The target is a lipocalin-like domain-containing protein from Vibrionaceae, and the binder is a minibinder of 84 residues. Both chains are numbered from the first residue shown.

Target: MKRLLLIAFSVALVACSATEETKVHPKIKVDRSLFSGTWRCATPENSEDNEISYDGKTTYANNGLLNGQALFIIEMPDGSGGFVYEVKINGTWELKHNEVHEYIDSVSVKSFNDASVPFEERFRKAIEETKVSVSTILAIDSKHLTWRSESGAVDSCIRVLE
Starting design: MEDFKEVFREFEKAERVKGLDLEELLKIIGDVVPVGGGRIAFMKDGEIYGVKFNHESGEYDLYRLPPDSEAFKILEEIARRRKR

Computed backbone of the complex, before any changes:
Amino acid sequence: MKRLLLIAFSVALVACSATEETKVHPKIKVDRSLFSGTWRCATPENSEDNEISYDGKTTYANNGLLNGQALFIIEMPDGSGGFVYEVKINGTWELKHNEVHEYIDSVSVKSFNDASVPFEERFRKAIEETKVSVSTILAIDSKHLTWRSESGAVDSCIRVLE
Amino acid sequence: MEDFKEVFREFEKAERVKGLDLEELLKIIGDVVPVGGGRIAFMKDGEIYGVKFNHESGEYDLYRLPPDSEAFKILEEIARRRKR
Repeated sequence: MKRLLLIAFSVALVACSATEETKVHPKIKVDRSLFSGTWRCATPENSEDNEISYDGKTTYANNGLLNGQALFIIEMPDGSGGFVYEVKINGTWELKHNEVHEYIDSVSVKSFNDASVPFEERFRKAIEETKVSVSTILAIDSKHLTWRSESGAVDSCIRVLE
Repeated sequence: MEDFKEVFREFEKAERVKGLDLEELLKIIGDVVPVGGGRIAFMKDGEIYGVKFNHESGEYDLYRLPPDSEAFKILEEIARRRKR
């Protein structure tokens, strides 16, 4: 059961209890050229315990720079409302076998409802203080990406065509 | 008292208007209300809209809430209270 705003988010953010000490799995080799580009990623549609929903678009440039923009929706379990934020990040990335390492350089957050405003800077700092986020690619082709965050959350992405 | 579960149910009956990408959505939303199931609602030009990400299209589906719905009345009052 998820807690309030102080709980780390499952994607691109450090989870409060999750560790990177993931067990040994066969690592698929992912070609850097297959991963680079722009991906639109979102929380799974039918997640049962989704207190946090997001949708975002991130460009992983060939030169190792990344920039992303996402909408985060954090909902109270009793249906009493929640927080809505736009998050923008800039940073760098690298691909190690099937692990994508994202290094966050700057974060901006914009609140979209009154309830979220008092916690905006805290949320921004929580993302910024993550510094490094590691996601493991589970499946990838020219259009689809499935990967797992450090918290264990699995997200699906679709390549954005230019 | 805010009853977002009722808004959620009425949202599911609303007619889809069109799809938006994230950049288009962010240009039109101002102050929003999360209404459950990853949906948000907002007011624009006297109309109340709902939005949900569509995993098949990769776009946000925009829904217009009927003006005679209970959900519309709830969201309209919330939006009015938030204006200063």

The structures described here were computed, and every effect on binding is best read as a plausible guess from a structure prediction model, not a laboratory result.

The starting design lay across a mostly β-stranded face of the target. On its second helix, L22 and L26 packed on target Q69, with L26 also reaching E86 and F112, while E23 paired with target K57. The next strand ran past target F112, V84 and G82 through V32 and P34. At the turn that followed, the backbones of G36, G37 and G38 hydrogen-bonded to target E75, and I40 covered I73. On the binder's later strands, F53 packed on target R40, A42 and D55, Y60 hydrogen-bonded to D55, and H55 sat over P44 and E45. F4, on the first helix, rested on the target's G79–G81 loop.

The first design carried I29L/F53K. It was expected to be a far stronger binder than the start and became the working design. L29 kept the packing of I29 on target F112. At 53, a ring lying over R40, A42 and D55 gave way to a lysine that formed a salt bridge with D55, though close to the like charge of R40. That new charge pair may explain part of the gain, but the two changes were not separated.

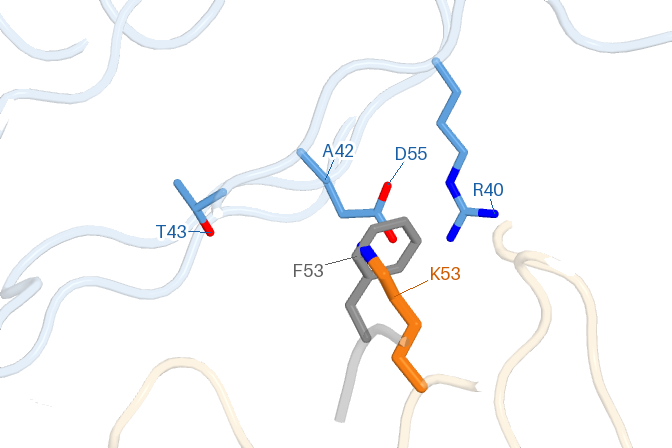
F53K near target R40, A42, T43 and D55, with the old side chain gray, the new one orange and the target blue. Only one of the repeated predictions is pictured each time, with dashes for its possible hydrogen bonds; the discussion ignores those that don't recur across predictions.

Next came L22V/E23D/G30A/K53E, which ranked far lower than the working design and was dropped. V22 and D23 both gained contacts, D23 pairing with target K57, and A30 touched F112 as lightly as glycine had. E53, however, swapped the salt bridge with D55 for one with R40 and sat near the acids E45 and D55. Repulsion there is a likely cost, though four changes came together.

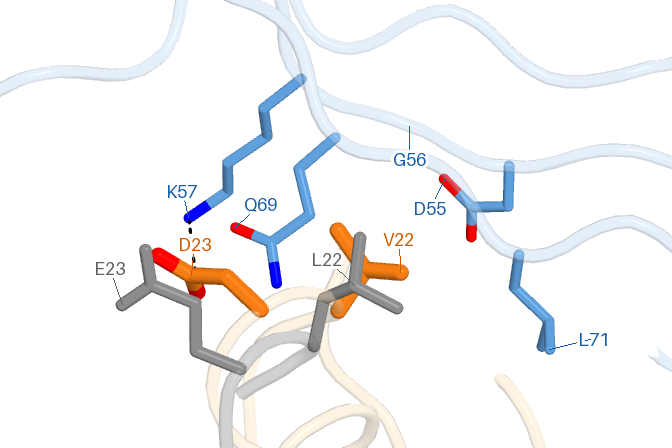
L22V and E23D near target D55, G56, K57, Q69 and L71.

G38P/R39K followed, in the turn between the second and third strands. The calculation strongly disfavored it, and the working design stayed. G38 had held target E75 through its backbone, whereas R39 had no steady contact with the target. The model settled on no reliable placement for this variant, so its contacts cannot be read. Proline's rigidity is a possible reason, since it restricts a backbone that glycine leaves free.

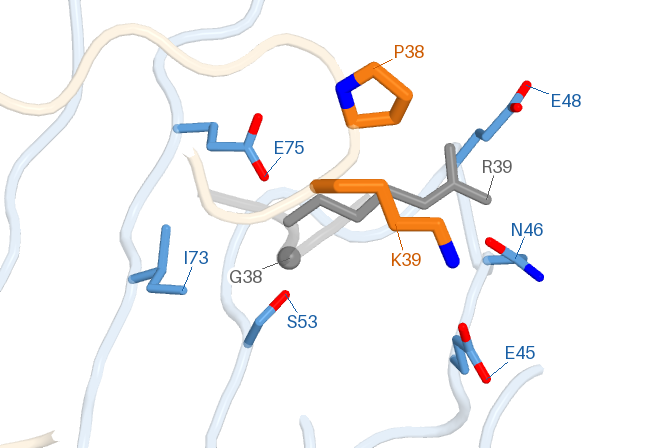
G38P and R39K laid onto the earlier pose, near target E45, N46, E48, S53, I73 and E75.

In L26F/K53F, two aromatic rings replaced a leucine and a lysine. This design was expected to be a far weaker binder, and it was not kept. F26 held all of L26's contacts (Q69, L71, E86 and F112) and added A70. F53 packed on target R40 but lost the salt bridge with D55. The contacts therefore point to the lost charge at 53 more than to the ring at 26, without proving it.

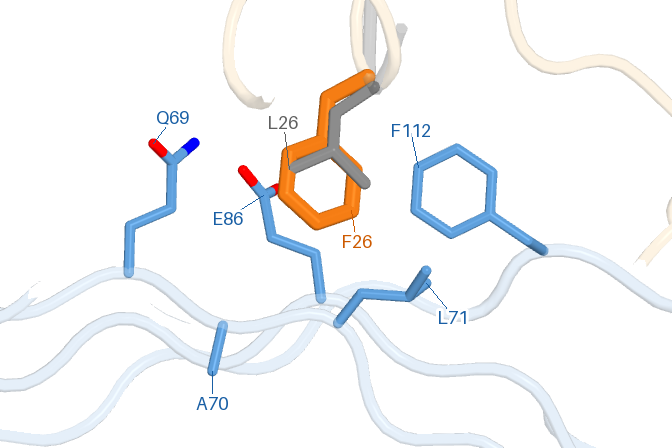
L26F near target Q69, A70, L71, E86 and F112.

E23D/P34A ranked higher than the working design and replaced it. E23 had only brushed Q69 in that design's pose, while D23 formed a salt bridge with target K57. P34 had packed on I73, E75, G82 and V84, and A34 made no steady contact. Nearby, L22 now packed on K57 and V35 on E75. The opposite charges of D23 and K57 may have helped, but the share of each change is unknown.

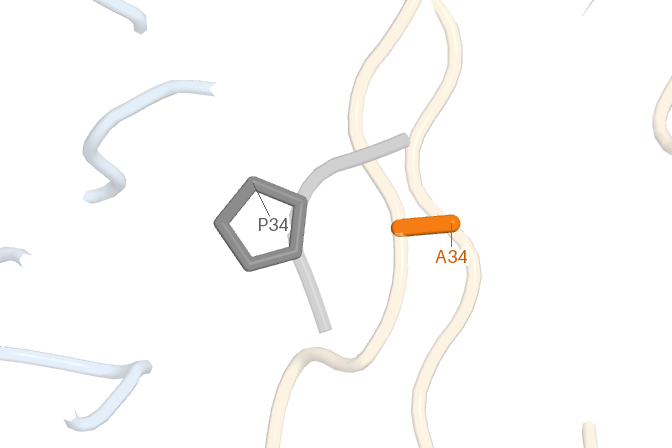
P34A, with the old binder laid onto the new pose and no target residue close enough to draw.

The following design, V35S/K53Q, was predicted to bind far more weakly, so the working design was unchanged. V35 had packed on target E75 and G82, and the small, polar S35 made only glancing contacts. Q53 kept a hydrogen bond to D55 but no longer carried a charge. V32 also lost its packing on F112 and N113, and I40 its packing on V84. Losing greasy surface at 35 and charge at 53 could both have contributed.

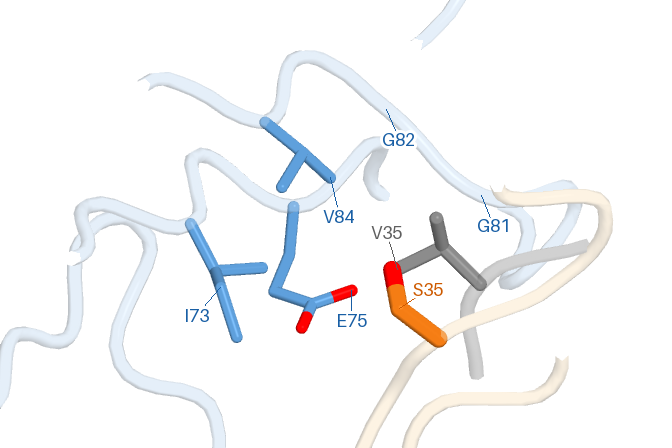
V35S near target I73, E75, G81, G82 and V84.

V17L/I74L exchanged one aliphatic side chain for another at two sites away from the target. The design ranked about level with the working design and was not adopted. Neither residue had a steady target contact before or after, which fits the lack of any clear effect.

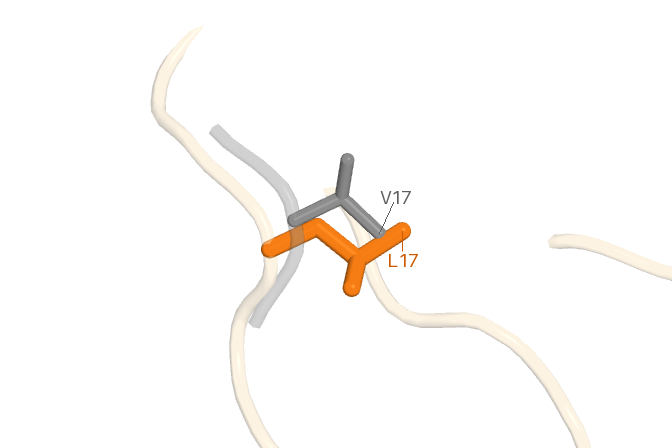
V17L, with no target residue close enough to draw.

Then V7I/G36F/R39Q/H55F was favored by the calculation over the working design, and all four changes were carried forward. I7 and Q39, like the residues they replaced, had no steady target contact. F36 lightly touched G79 as well as E75. F55 stayed packed on target E45, as H55 had been, and F4 regained contact with S80. These shifts are small and do not clearly explain the gain, which belongs to the set as a whole.

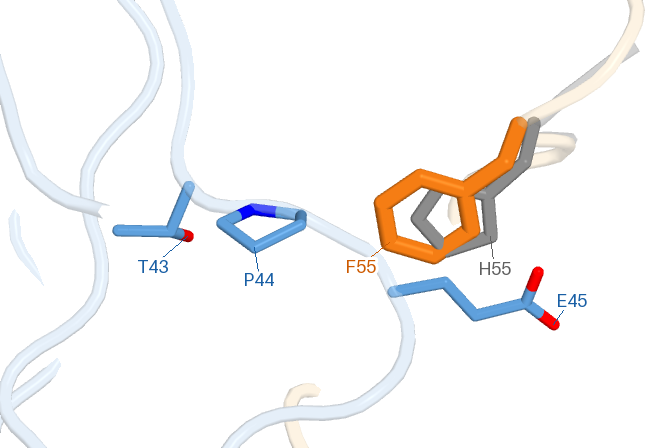
H55F near target T43, P44 and E45.

I40T/Y60F was expected to be a weaker binder than the working design and was set aside. I40 had packed on target I73 and V84, and the smaller, more polar T40 only grazed I73. F60 still packed on D55 but, lacking tyrosine's hydroxyl, lost the hydrogen bond to it. Either loss could account for the drop.

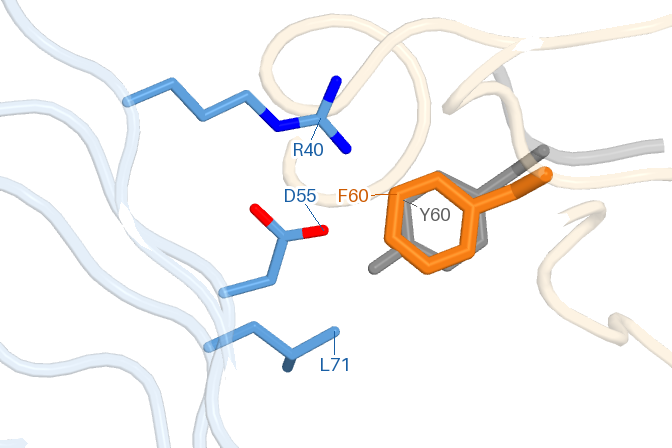
Y60F near target R40, D55 and L71.

With K53R/F55Y, the predicted ranking hardly moved, and the working design was retained. R53 remained near target R40 and exchanged the salt bridge with D55 for a hydrogen bond to the backbone of T43. Y55 packed on P44 as well as E45. Both changes kept the general character of the side chain, positive at 53 and aromatic at 55, which may be why little was lost.

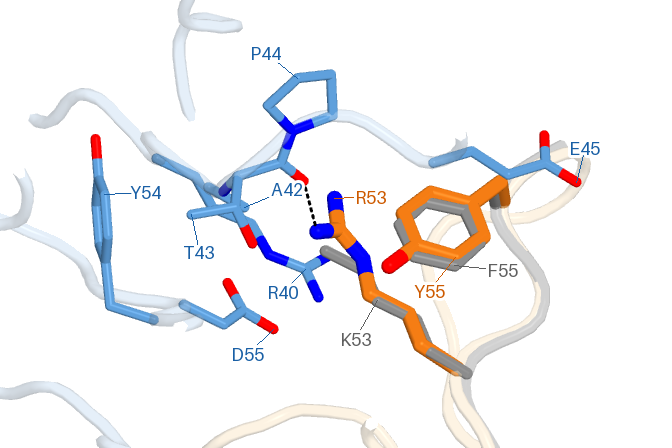
K53R and F55Y near target R40, A42, T43, P44, E45, Y54 and D55.

L25M/F36Y was another near tie, and neither change was taken up. M25 touched target L71 as lightly as L25 had, and Y36 repeated F36's slight contacts with E75 and G79. Y60 gained packing on L71, with no clear benefit. Similar side chains in lightly used positions would be expected to behave alike.

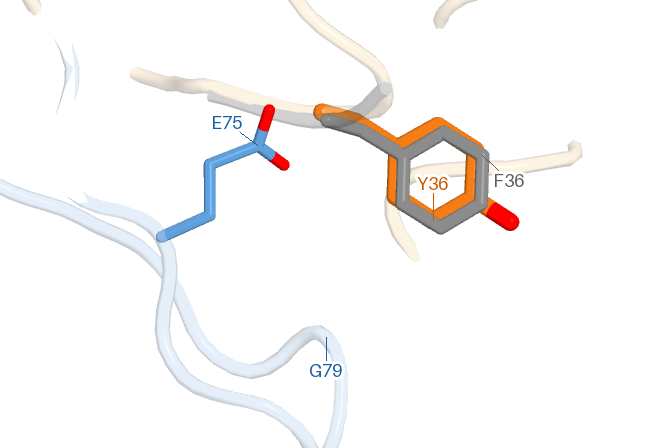
F36Y near target E75 and G79.

F36D/G37D put two acids beside target E75. Even so, it was predicted to bind about as well as the working design, which stayed in place. D36 lay close to the like charge of E75, and F4 lost its contact with S80, but the backbone of D37 kept its hydrogen bond to E75. That surviving bond may have offset some of the repulsion.

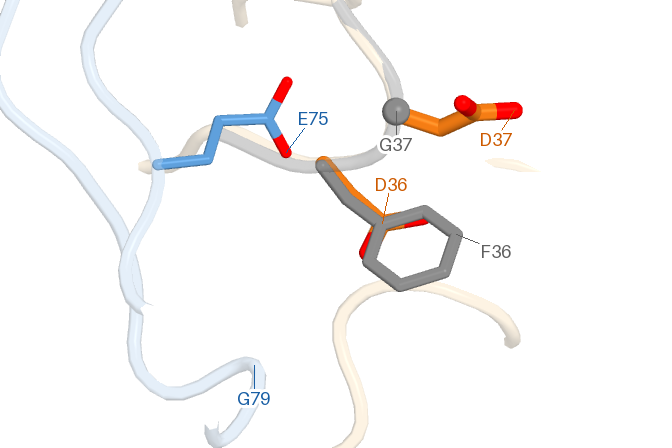
F36D and G37D near target E75 and G79.

L26F/D31Q also ranked level with the working design and was not carried forward. F26 again covered Q69, A70, L71, E86 and F112. D31 had sat near the like charge of target D114, and the neutral Q31 hydrogen-bonded to it instead. Relief of that repulsion brought no visible gain, and the phenylalanine no visible harm.

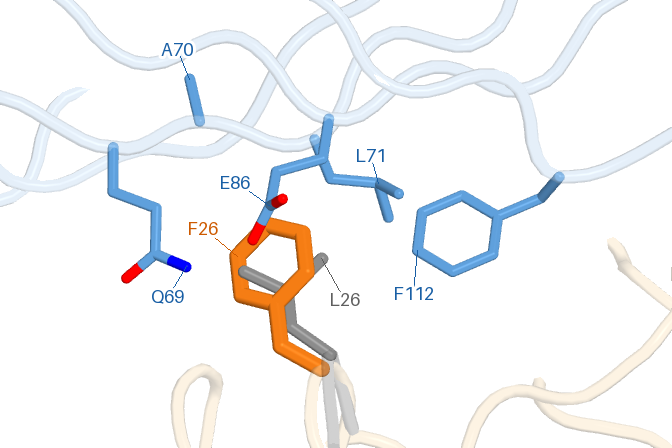
L26F near target Q69, A70, L71, E86 and F112.

L22Y/G30E was disfavored by the calculation, and the working design held. Y22 kept the packing of L22 on target D55, G56 and K57, added Q69, and hydrogen-bonded to the backbone of D55, Q69 and L71. E30 touched F112 as lightly as G30 had. Meanwhile, L26 lost its packing on E86 and Y60 its packing on D55. The larger side chain at 22 may have disturbed its neighbors.

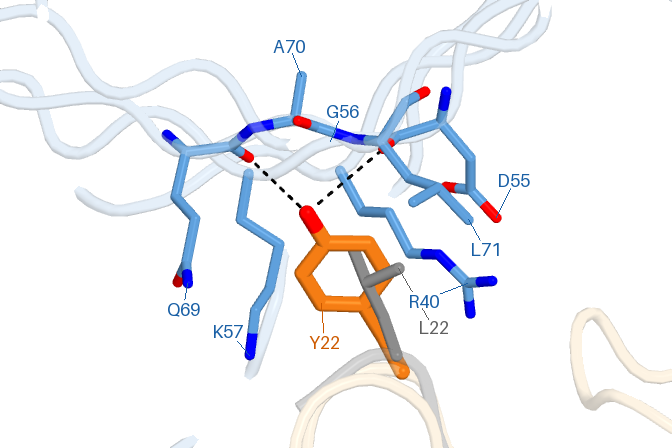
L22Y near target R40, D55, G56, K57, Q69, A70 and L71.

L22H/V35A/K53Q/F55D was expected to be a far weaker binder and was rejected. The working design had L22 on D55, G56 and K57, V35 on E75 and G82, K53 paired with D55, and F55 on E45. No trustworthy placement emerged for the variant, so its new contacts are unknown. The set removed greasy surface at three positions and a positive charge at the fourth, a plausible but unseparated cause.

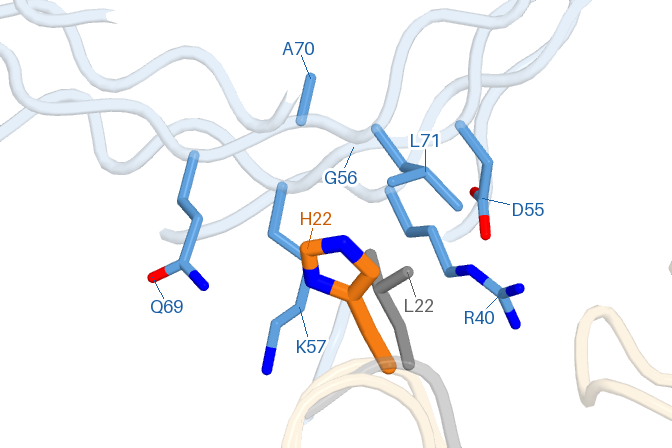
L22H near target R40, D55, G56, K57, Q69, A70 and L71.

G30D/D31E left the predicted strength about where it was, and the working design was kept. D30 made the same faint contact with target F112 as G30. E31 was no longer close to D114 and only skimmed F112. Neither residue seems to carry much of the interface, which would explain the small effect.

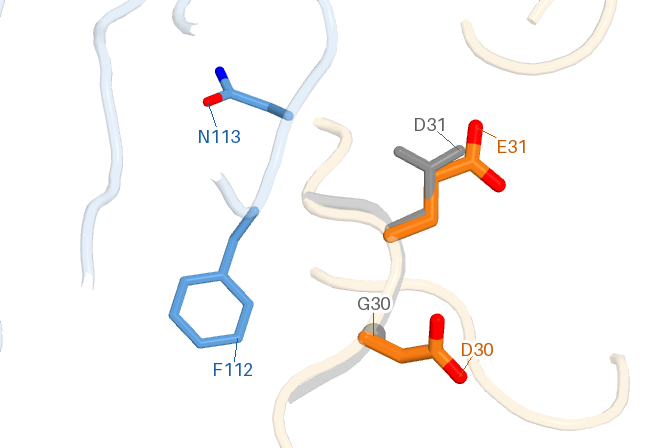
G30D and D31E near target F112 and N113.

L26I/K53A ranked lower than the working design and was discarded. I26 still packed on target Q69, L71 and E86 but lost F112, while A53 had no steady contact at all. L25 and L29 both gained packing on L71, which evidently did not make up the difference. The missing charge at 53 is a likely contributor, alongside the poorer reach at 26.

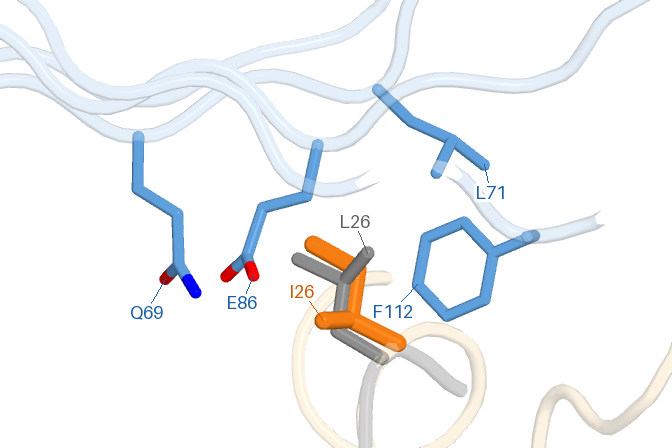
L26I near target Q69, L71, E86 and F112.

D23E/L25F/L29R/F55K was predicted to bind far more weakly than the working design, which stood. E23 kept the salt bridge with target K57, F25 packed on L71, and K55 still packed on E45. R29, though, gave up L29's packing on F112 and lay near the like charge of K110. F4 and V32 also lost contacts. The change at 29 is the clearest suspect, but it was not tested alone.

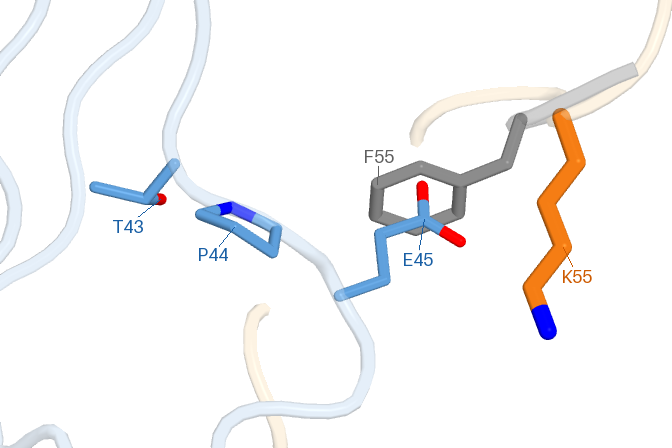
F55K near target T43, P44 and E45.

The best design overall was therefore the one combining I29L/F53K, E23D/P34A and V7I/G36F/R39Q/H55F, expected to be a far stronger binder than the start.

Final design: MEDFKEIFREFEKAERVKGLDLDELLKILGDVVAVFGGQIAFMKDGEIYGVKKNFESGEYDLYRLPPDSEAFKILEEIARRRKR

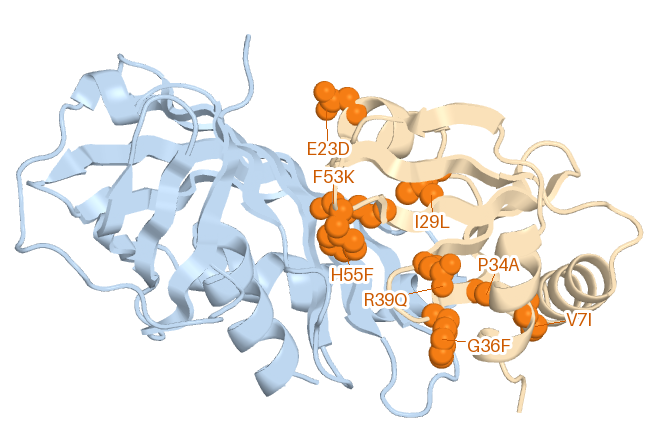
The whole final complex, with the target pale blue, the binder pale orange and the side chains that differ from the start as orange spheres.

For this target, the predictions favor a greasy core flanked by well-placed charges. L22, L26, L29, V32, V35 and I40 cover the surface from target K57 and Q69 across to F112, V84 and I73. Leucine was the best residue seen at 22, where valine, tyrosine and histidine all came in losing sets. Position 26 accepted phenylalanine in one design, while isoleucine appeared only in a weaker one. At 35 and 40, aliphatic side chains look preferable to small or polar ones, though every such test included other changes.

Position 53, between target R40 and D55, favors a long, positive side chain. Lysine and arginine ranked alike, while glutamate, phenylalanine, glutamine and alanine appeared only in weaker designs. An acid at 23 suits target K57, and Y60 is worth keeping for its contacts with D55. At 55, near E45, phenylalanine and tyrosine did equally well, while aspartate and lysine came only in losing sets.

The turn at 36–38 needs its backbone contacts with E75 more than any particular side chain at 36. Proline at 38 is best avoided, as is a positive charge at 29, near K110. Positions 30 and 31 tolerated several polar or acidic residues, so they offer freedom but little predicted gain.